User: Target, thioredoxin from Aeropyrum (possibly one domain of it): MWCSDRMGETVSGSLYQVARTLKDELLKIGDIISRRSSQILVDIDNENLPKVLSQHRVAVILFTAEWCGRCILMQDILTRIASRLFRDDIVFGRVDVDRAFSLAERYGVQHIPTTLIIVEGRVVDALVGSVSEEKLLERINRELTDIEKGGKRIAEKSK
Starting binder, a nanobody: QVQLVESGGGLVQAGDSLRLSCAASGRTFSKYAMGWFRQALGKEREFVAVIGPTGAYTYYTDSVKGRFTISRDNAKNTVYLQMNSLKPEDTAVYYCARNDPSRGSSYDSQGAYAYWGQGTQVTVSS

Computed backbone of the complex, before any changes:
């Protein structure tokens, strides 16, 4: 028998309030991630792209949008990598496709998120969709290694 | 909360055009990406198109590229789907949906959308 009508209604009302509070907290986490990304990633647009590419040998650029849930996850991944990879010759940036859609068109970026690795102004790798931190870091390190080997190879080319 | 109401469906012949509209309630429409999905009888609901909050970014499933155009009017809280060169294969119930970025899903997945309209039927006869 339901002797807990008051308890049942109280529990139901409490669960509803907890669900609303959890949703609000999840939205706050998304805002925190966005603010941290804006402190570390360079916001790239048509006006500053030439300068960014001229000042850095390697550019890792995420095409993203604020409403794109997968993009938010990739922004966090890229921000973590940027925070740990201390090199003067690399820039980590993002392009907001809602504000700079012409850059997405210029680079043939249709689906977001998409991460481009650009070396000396030339796109050398493109990762379409979300990828793991480990995979993105591996791809970045591979291009850095290729740059180093290309400049200093000696006897190995004679094979 | 948020209500989405589709309109503009109907019966047309192959080669015809239709424009679907989706009216959204609320004052925050311009902050959200909007999508169109469709569901043919006996099939899973599938992605058709998405438009970003500003209207600049759009993306389409391959089968409708070049024939369908998504657009929005933020002053009227409305998103549109212009469907040209309709084919019998386009026959479906068309749904408008509002993106929810907190879900972490890709925008071409149903899981990225928290709010859905009731749908409008589009039937394309040969």
């Amino acid at each position: 028998m339901w002797c807990s009508d008051r308890m049942g209604e109280t529990v139901s009302g409490s669960l509803y309030q907890v669900a609303r509070t959890l949703k609000d907290e999840l939205l706050k986490i998304g805002d925190i991630i966005s603010r941290r990304s804006s402190q570390i990633l360079v916001d790239i647009d048509n006006e500053n792209l030439p300068k960014v590419l001229s000042q850095h040998r390697v550019a890792v650029i995420l095409f993203t949008a604020e409403w794109c849930g997968r993009c938010i996850l990739m922004q966090d991944i890229l921000t973590r990598i940027a925070s740990r990879l201390f090199r003067d010759d690399i820039v980590f940036g993002r392009v907001d496709v809602d504000r700079a859609f012409s850059l997405a068109e210029r680079y043939g970026v249709q689906h977001i998120p998409t991460t481009l690795i650009i070396v000396e102004g030339r796109v050398v790798d493109a990762l379409v969709g979300s990828v793991s931190e480990e995979k993105l870091l591996e791809r970045i390190n591979r291009e850095l290694t290729d740059i180093e080997k290309g400049g200093k190879r000696i006897a190995e080319k004679s094979k | 909360q948020v209500q989405l109401v589709e309109s503009g469906g109907g019966l047309v012949q192959a080669g015809d055009s239709l424009r679907l509209s989706c009216a959204a309630s609320g004052r925050t429409f311009s902050k959200y990406a909007m999508g169109w999905f469709r569901q043919a009888l006996g099939k899973e609901r599938e992605f058709v198109a998405v438009i970003g909050p500003t209207g600049a970014y759009t993306y389409y499933t391959d089968s409708v590229k070049g024939r369908f155009t998504i657009s929005r009017d933020n002053a009227k809280n409305t998103v549109y789907l212009q469907m040209n060169s309709l084919k019998p294969e386009d026959t479906a119930v068309y749904y408008c949906a509002r993106n929810d970025p907190s879900r972490g899903s890709s925008y071409d997945s149903q899981g990225a959308y928290a709010y859905w309209g009731q749908g409008t039927q589009v039937t394309v006869s040969s």
Where does the nanobody sit, and what holds it there?

Advisor: Numbering runs sequentially along each chain. The site surrounds the target's Trp67 and Cys68, part of the Trp-Cys-Gly-X-Cys motif typical of thioredoxins. Nearby are greasy helix residues (Leu26, Ile29, Ile33, Ile72, Leu73), the loop residues Val97, Asp98 and Gln110 to Ile112, and charged Lys23, Arg70 and Asp76. In the starting model, the binder's Ala33, Val50, Pro53, Tyr57, Pro101 and Tyr107 all pack on Trp67. Tyr59 covers the target's Gln110 and His111, and Thr54 hydrogen-bonds to the backbone of Asp98. Structures and verdicts alike are computed here; nothing has been measured.

User: Take Y57F in CDR2 with S106F in CDR3. Tyr57 packs on the target's Trp67, Val97, Phe101 and Ile112 and hydrogen-bonds to the backbone of Gln110; Ser106 only grazes Arg70 and His111. What happens?

Advisor: This candidate is predicted to diminish binding strongly, so the baseline stays as it is. The model no longer settles on a trustworthy arrangement, so there are no new contacts to compare. Phe cannot make Tyr57's side-chain hydrogen bond, which may contribute, but the pair doesn't separate that loss from the bulk added at 106.

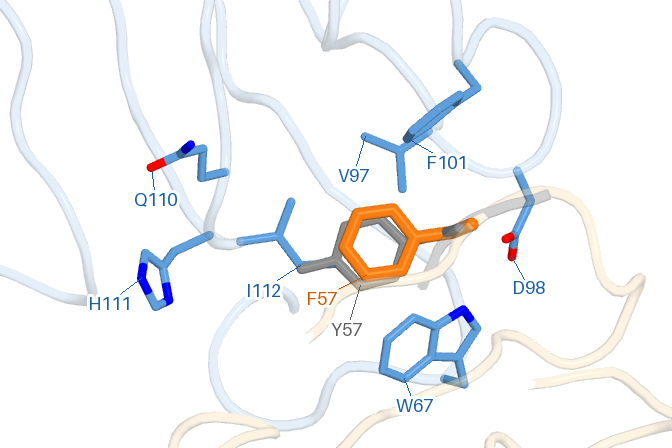
Y57F, with the old side chain in gray, the new one in orange and the target's Trp67, Val97, Asp98, Phe101, Gln110, His111 and Ile112 in blue. These views use one predicted model apiece and draw its polar contacts as dashes; a bond that most other predictions lack is treated as absent in the text.

User: What about S102I alone? Ser102 is in CDR3 and has no steady contact with the target.

Advisor: It is predicted to be beneficial, and Ile102 joins the baseline. Ile102 itself only brushes the target's Gly69. The clearer changes are nearby: the binder's Arg103 now packs on Ile72 and forms a salt bridge with Asp76, while Ala56 reaches Phe101. Tyr107 gives up His111. A greasy side chain plausibly suits this largely nonpolar area better than Ser, though its own contact is too slight to prove it.

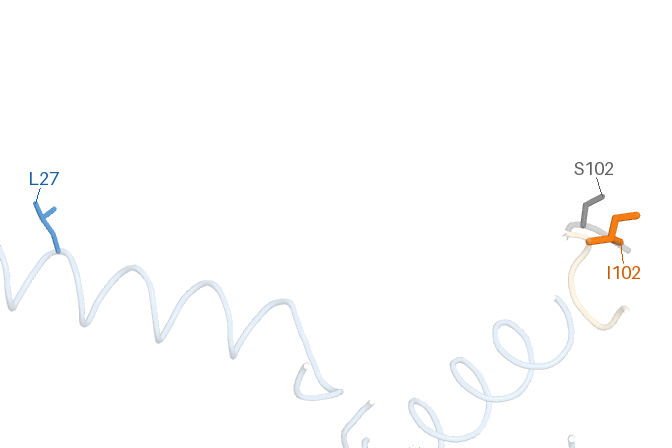
S102I, drawn with the target's Leu27.

User: Tyr59, in CDR2, packs on the target's Gln110 and His111. Does Y59F keep that?

Advisor: Y59F is expected to be a much weaker binder, and Tyr59 stays. The substitution removes only a hydroxyl, yet the model loses its confident placement. That suggests the polar group matters, although no hydrogen bond from Tyr59 is listed, so the contacts leave the reason open.

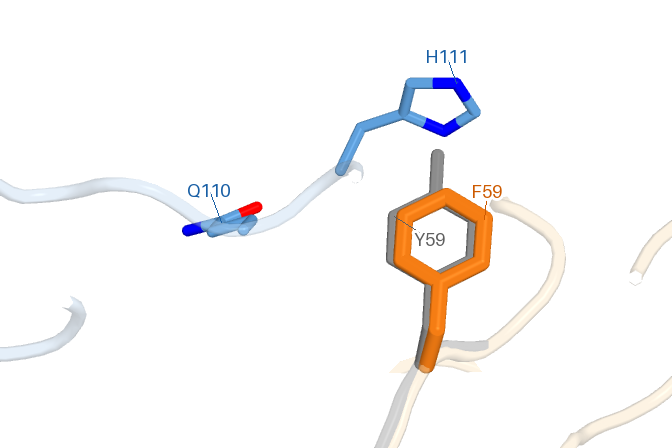
Y59F, with the variant laid onto the earlier design's pose, beside the target's Gln110 and His111.

User: And Y59V together with S106V? Ser106 packs on the target's Arg70 in the baseline.

Advisor: Binding is predicted to fall sharply, so neither substitution is kept. The pose shifts: Val59 holds Gln110 but not His111, and Val106 moves from Arg70 to Trp67. Val50, Thr54 and Ala56 lose their contacts with Trp67, Asp98 and Phe101, while Tyr107 regains His111. Val is smaller than Tyr and has no ring, which fits the lost coverage at 59, but the two changes aren't separated.

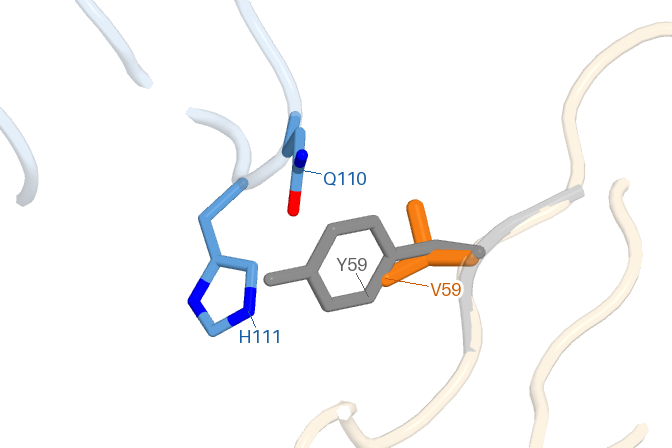
Y59V, with the old binder laid onto the new pose, beside the target's Gln110 and His111.

User: Gly52 in CDR2 lightly touches the target's Trp67 and Asp98. Could G52R add something there?

Advisor: No: G52R is predicted to be strongly deleterious, and Gly52 remains. No reliable pose emerges, so any new Arg contact is unknown. A long side chain may simply be too large where Gly sits close to the target.

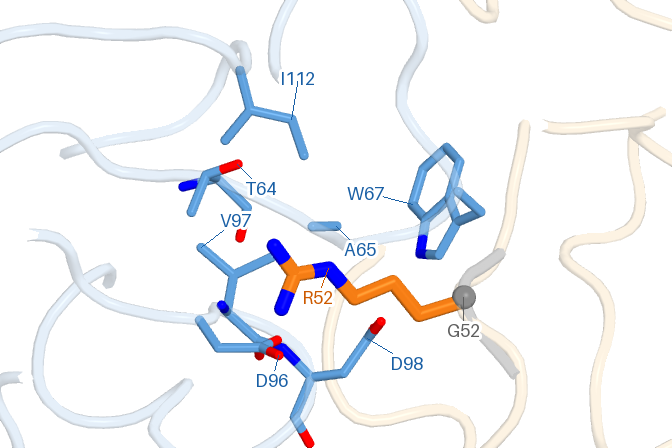
G52R, with the variant laid onto the earlier design's pose, near the target's Thr64, Ala65, Trp67, Asp96, Val97, Asp98 and Ile112.

User: Try Y59L with I102M, a pairing across CDR2 and CDR3.

Advisor: That candidate is predicted to bind far more weakly than the baseline, which is unchanged. Its placement is too uncertain to compare contacts. Leu59 is greasy but lacks Tyr's ring and hydroxyl, a likely handicap beside Gln110 and His111. The share due to Met102 can't be told.

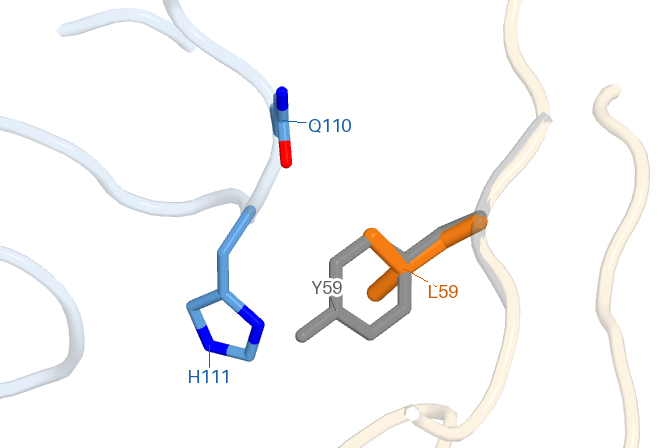
Y59L, with the variant laid onto the earlier design's pose, beside the target's Gln110 and His111.

User: How does G52F with I102N fare?

Advisor: The pair is predicted to diminish binding, and the baseline holds. The nanobody adopts a different pose in which Phe52 packs on the target's Phe86, outside the original site, and Asn102 makes no steady contact. Phe is again much bulkier than Gly, which may disfavor the old arrangement, but Asn102 changed too.

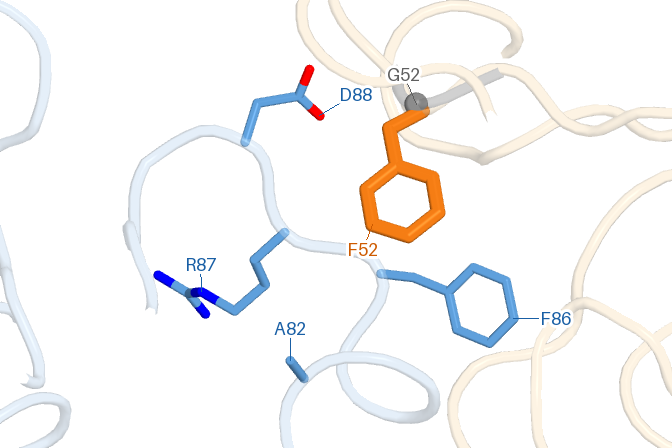
G52F, with the old binder laid onto the new pose, near the target's Ala82, Phe86, Arg87 and Asp88.

User: Now A33P in CDR1 with R103F in CDR3. Ala33 packs on the target's Trp67; Arg103 packs on Ile72 and pairs with Asp76, though the like-charged Arg80 is close.

Advisor: Together they are predicted to be strongly deleterious, so both original residues stay. Pro33 still packs on Trp67, and Phe103 gains broad contact with Leu26, Ile29, Gly30, Ile33, Ile72 and Leu73. Against that, the Asp76 salt bridge goes, along with Val50's contact with Trp67 and Thr54's hydrogen bond to Asp98. More greasy contact evidently didn't rescue this candidate, and the culprit isn't isolated.

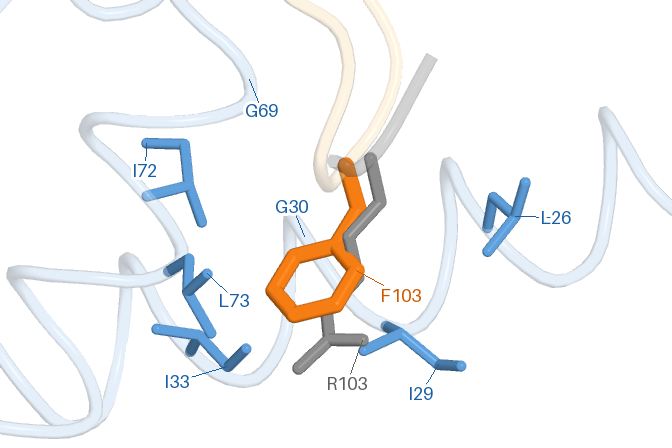
R103F, with the old binder laid onto the new pose, near the target's Leu26, Ile29, Gly30, Ile33, Gly69, Ile72 and Leu73.

User: Would Y59H with I102N do better, since His keeps a ring and some polarity?

Advisor: Not by this prediction: it is expected to be a much weaker binder, and neither change is kept. His59 holds Gln110 but loses His111, and Asn102 has no steady contact. Arg103 drops both Ile72 and Asp76, and Gly104 loses its backbone pairing with Gly69. His is a smaller aromatic than Tyr, which may explain the reduced reach at 59, while Asn102 could also contribute.

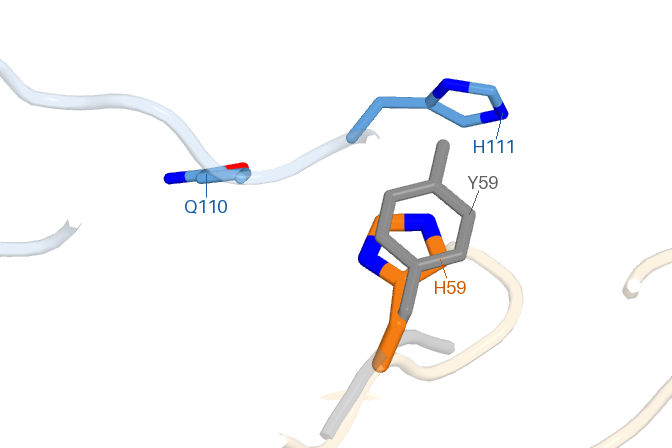
Y59H, beside the target's Gln110 and His111.

User: Consider T54L with S105Y. Thr54's side chain hydrogen-bonds to the backbone of Asp98; Ser105 pairs backbone to backbone with Arg70.

Advisor: The pair is predicted to be about neutral, so the baseline isn't replaced. Leu54 trades the hydrogen bond for packing on Asp98 and Arg99. Tyr105 keeps the backbone pairing with Arg70 and adds one with Gly69. That pairing doesn't depend on a Ser side chain, which may be why the change is tolerated.

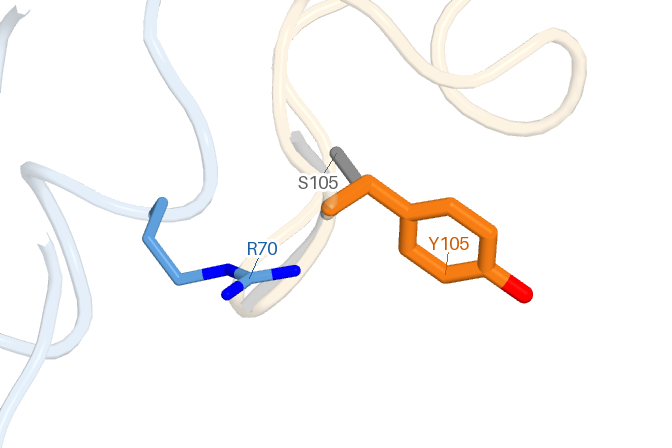
S105Y, with the old binder laid onto the new pose, beside the target's Arg70.

User: Tyr107, in CDR3, packs on the target's Trp67 and Ile112 and hydrogen-bonds to the backbone of Ile112. What does Y107R do?

Advisor: Y107R is predicted to weaken binding greatly, and Tyr107 stays. The model finds no dependable pose. A positively charged side chain is probably a poor match for the greasy surface of Trp67 and Ile112.

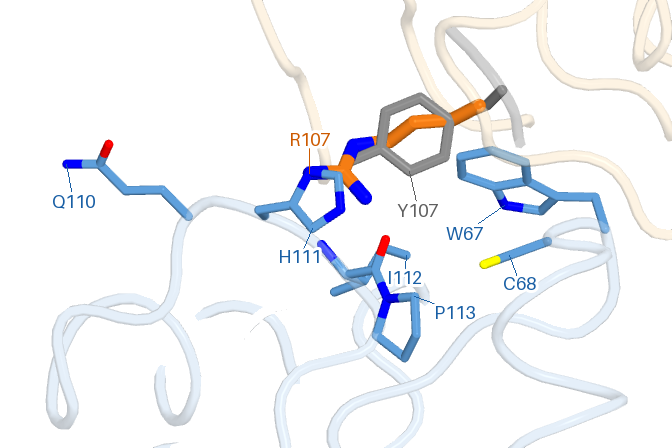
Y107R, with the variant laid onto the earlier design's pose, near the target's Trp67, Cys68, Gln110, His111, Ile112 and Pro113.

User: Could S105D exploit the target's Arg70?

Advisor: S105D is predicted to be deleterious, and Ser105 is retained. Asp105 only grazes Gly69 and Arg70, without the backbone hydrogen bond. Ala56's contact with Phe101 and both Arg103 contacts also vanish. Opposite charges should attract, so charge alone doesn't explain the loss.

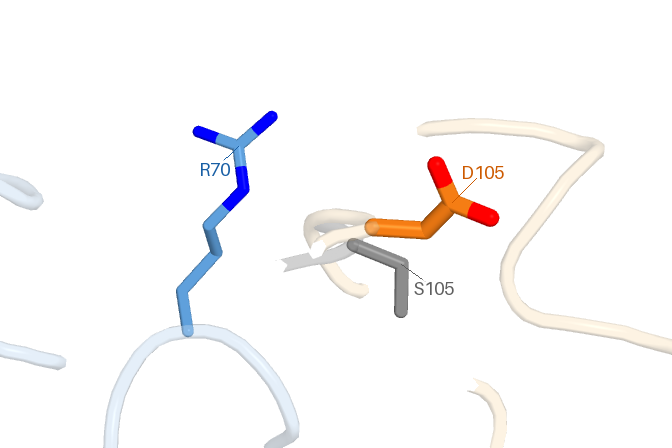
S105D, with the old binder laid onto the new pose, beside the target's Arg70.

User: What of T54V with G104N? Gly104's backbone hydrogen-bonds to both Gly69 and Arg70.

Advisor: The prediction is roughly level with the baseline, which stays. Val54 packs on Asp98 in place of the hydrogen bond, and Asn104 packs on Leu73 without Gly104's backbone bonds. Tyr107 gains His111, while Arg103 loses Ile72 and Asp76, and Ser105 loses Arg70. These gains and losses may offset one another.

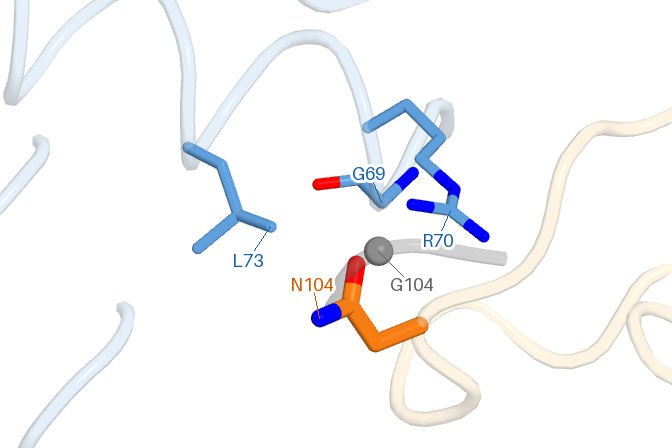
G104N, with the old binder laid onto the new pose, near the target's Gly69, Arg70 and Leu73.

User: Ala56, in CDR2, packs on the target's Phe101. Does A56L change much?

Advisor: Hardly: A56L is predicted to be neutral, and Ala56 remains in the baseline. Leu56 packs on the same Phe101. Both side chains are nonpolar, which fits the similar verdict.

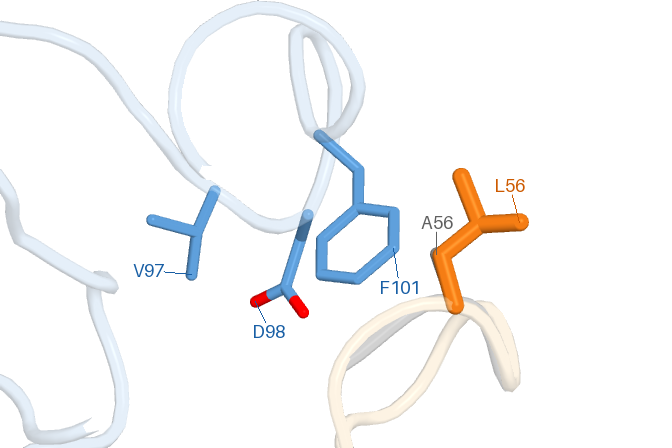
A56L, with the old binder laid onto the new pose, near the target's Val97, Asp98 and Phe101.

User: How about Y57F with S105L?

Advisor: This candidate is expected to be a weaker binder, so it isn't adopted. Phe57 keeps all the packing on Trp67, Val97, Phe101 and Ile112 but loses the hydrogen bonds to the backbones of Gln110 and Ile112. Leu105 keeps its backbone pairing with Arg70, and Tyr107 gains His111. The missing hydroxyl at 57 is the likeliest reason, though not an isolated one.

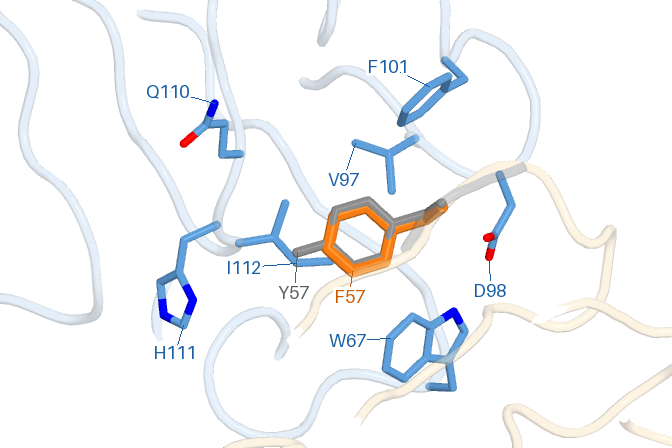
Y57F, near the target's Trp67, Val97, Asp98, Phe101, Gln110, His111 and Ile112.

User: And larger aromatics side by side, A56Y with Y57W?

Advisor: They are predicted to be strongly deleterious together, and the baseline keeps Ala56 and Tyr57. No credible pose appears. Two bulkier side chains may not fit here, but the pair doesn't show which one does the harm.

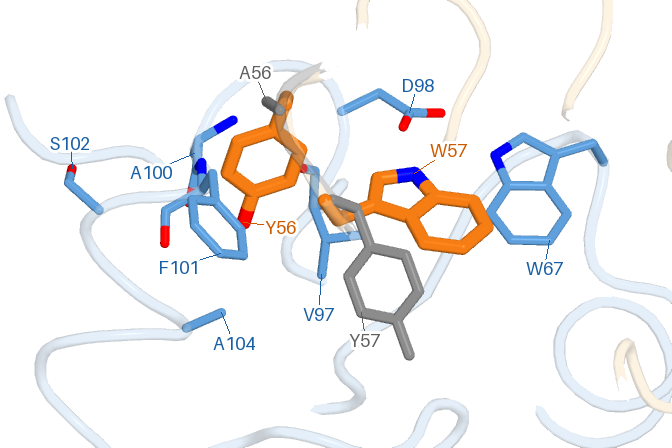
Y57W and A56Y, with the variant laid onto the earlier design's pose, near the target's Trp67, Val97, Asp98, Ala100, Phe101, Ser102 and Ala104.

User: Then go smaller: A56G?

Advisor: A56G is predicted to diminish binding heavily, so Ala56 stays. Gly56 merely skims Phe101. Losing the methyl group removes nonpolar contact, though the size of the drop exceeds what that one contact explains.

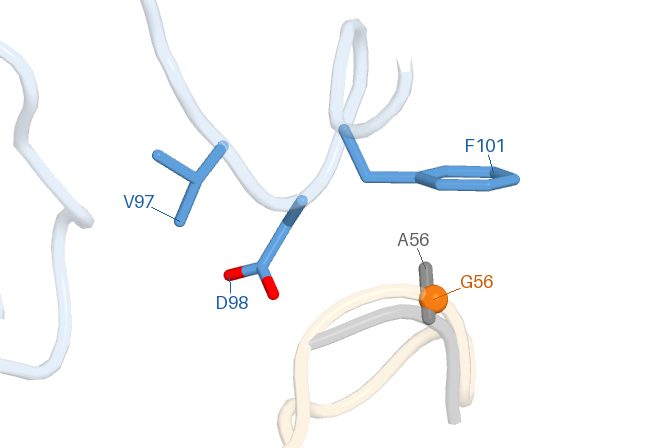
A56G, near the target's Val97, Asp98 and Phe101.

User: What about R103Y with Y107I, both in CDR3?

Advisor: The pair is predicted to boost binding, and both substitutions enter the baseline. Tyr103 gives up the salt bridge with Asp76 but packs on Leu26, Ile29, Ile33, Ile72 and Leu73. Ile107 loses its side-chain hydrogen bond to Ile112's backbone, yet touches Trp67, Cys68, His111 and Ile112. Asn99 also gains Trp67. Greasy contact probably outweighs the lost polar links, but credit can't be divided between the two.

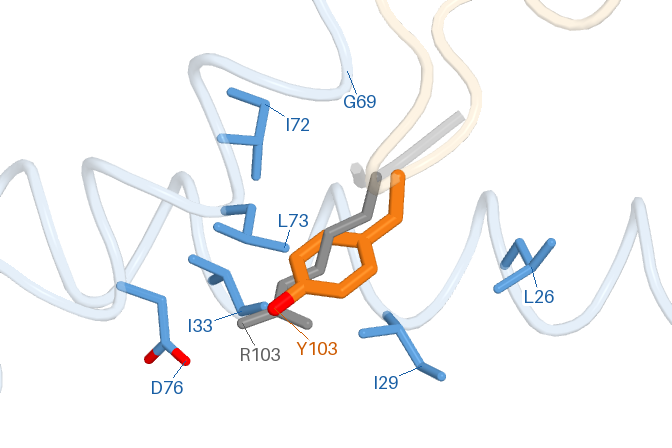
R103Y, with the old binder laid onto the new pose, near the target's Leu26, Ile29, Ile33, Gly69, Ile72, Leu73 and Asp76.

User: Which design is best overall, then?

Advisor: The one carrying S102I, R103Y and Y107I, predicted to bind far more strongly than the start, with a confidently modelled interface.
Best design: QVQLVESGGGLVQAGDSLRLSCAASGRTFSKYAMGWFRQALGKEREFVAVIGPTGAYTYYTDSVKGRFTISRDNAKNTVYLQMNSLKPEDTAVYYCARNDPIYGSSIDSQGAYAYWGQGTQVTVSS
In this model, Ile102 packs on the target's Leu26, and Asp100 forms a salt bridge with Lys23.

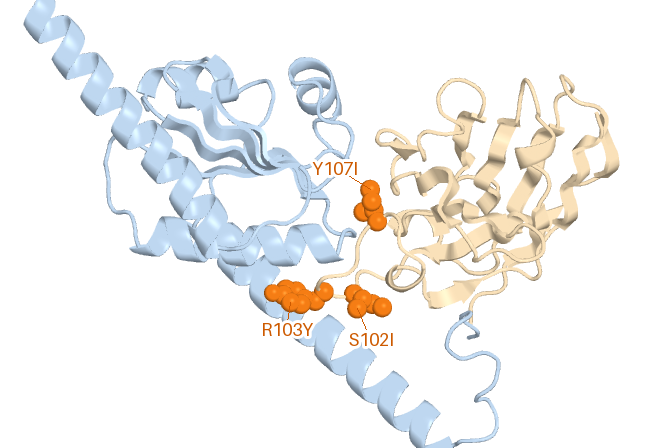
The whole final complex, with the target in pale blue, the binder in pale orange and the side chains that differ from the start as orange spheres.

User: So what does this target want from a binder?

Advisor: The predictions favor a mostly greasy surface around the target's Trp67, with a few well-placed polar groups. At 59, keep Tyr: Phe alone is heavily penalized, and Val, Leu and His all fail in company. At 57, Tyr combines packing with a backbone hydrogen bond; both Phe candidates and the Trp one lose, always alongside another change.

Position 56 wants a small or medium nonpolar side chain: Ala and Leu are level, while Gly is too little. Keep Gly at 52, since Arg alone does badly and Phe does so in a pair. Position 54 looks more forgiving, as Leu and Val both appear in neutral pairs.

In CDR3, Ile at 102 is favored over Ser. Tyr at 103 and Ile at 107 are favored as a pair, reaching the helix residues and the Trp67 area respectively. Phe at 103 made similar helix contacts in a losing pair, so such contact isn't sufficient by itself. Avoid Arg at 107 and Asp at 105, even though Arg70 is nearby. The backbone pairing of 104 and 105 with Gly69 and Arg70 is worth preserving where possible, but the neutral pair with Asn104 suggests it isn't indispensable.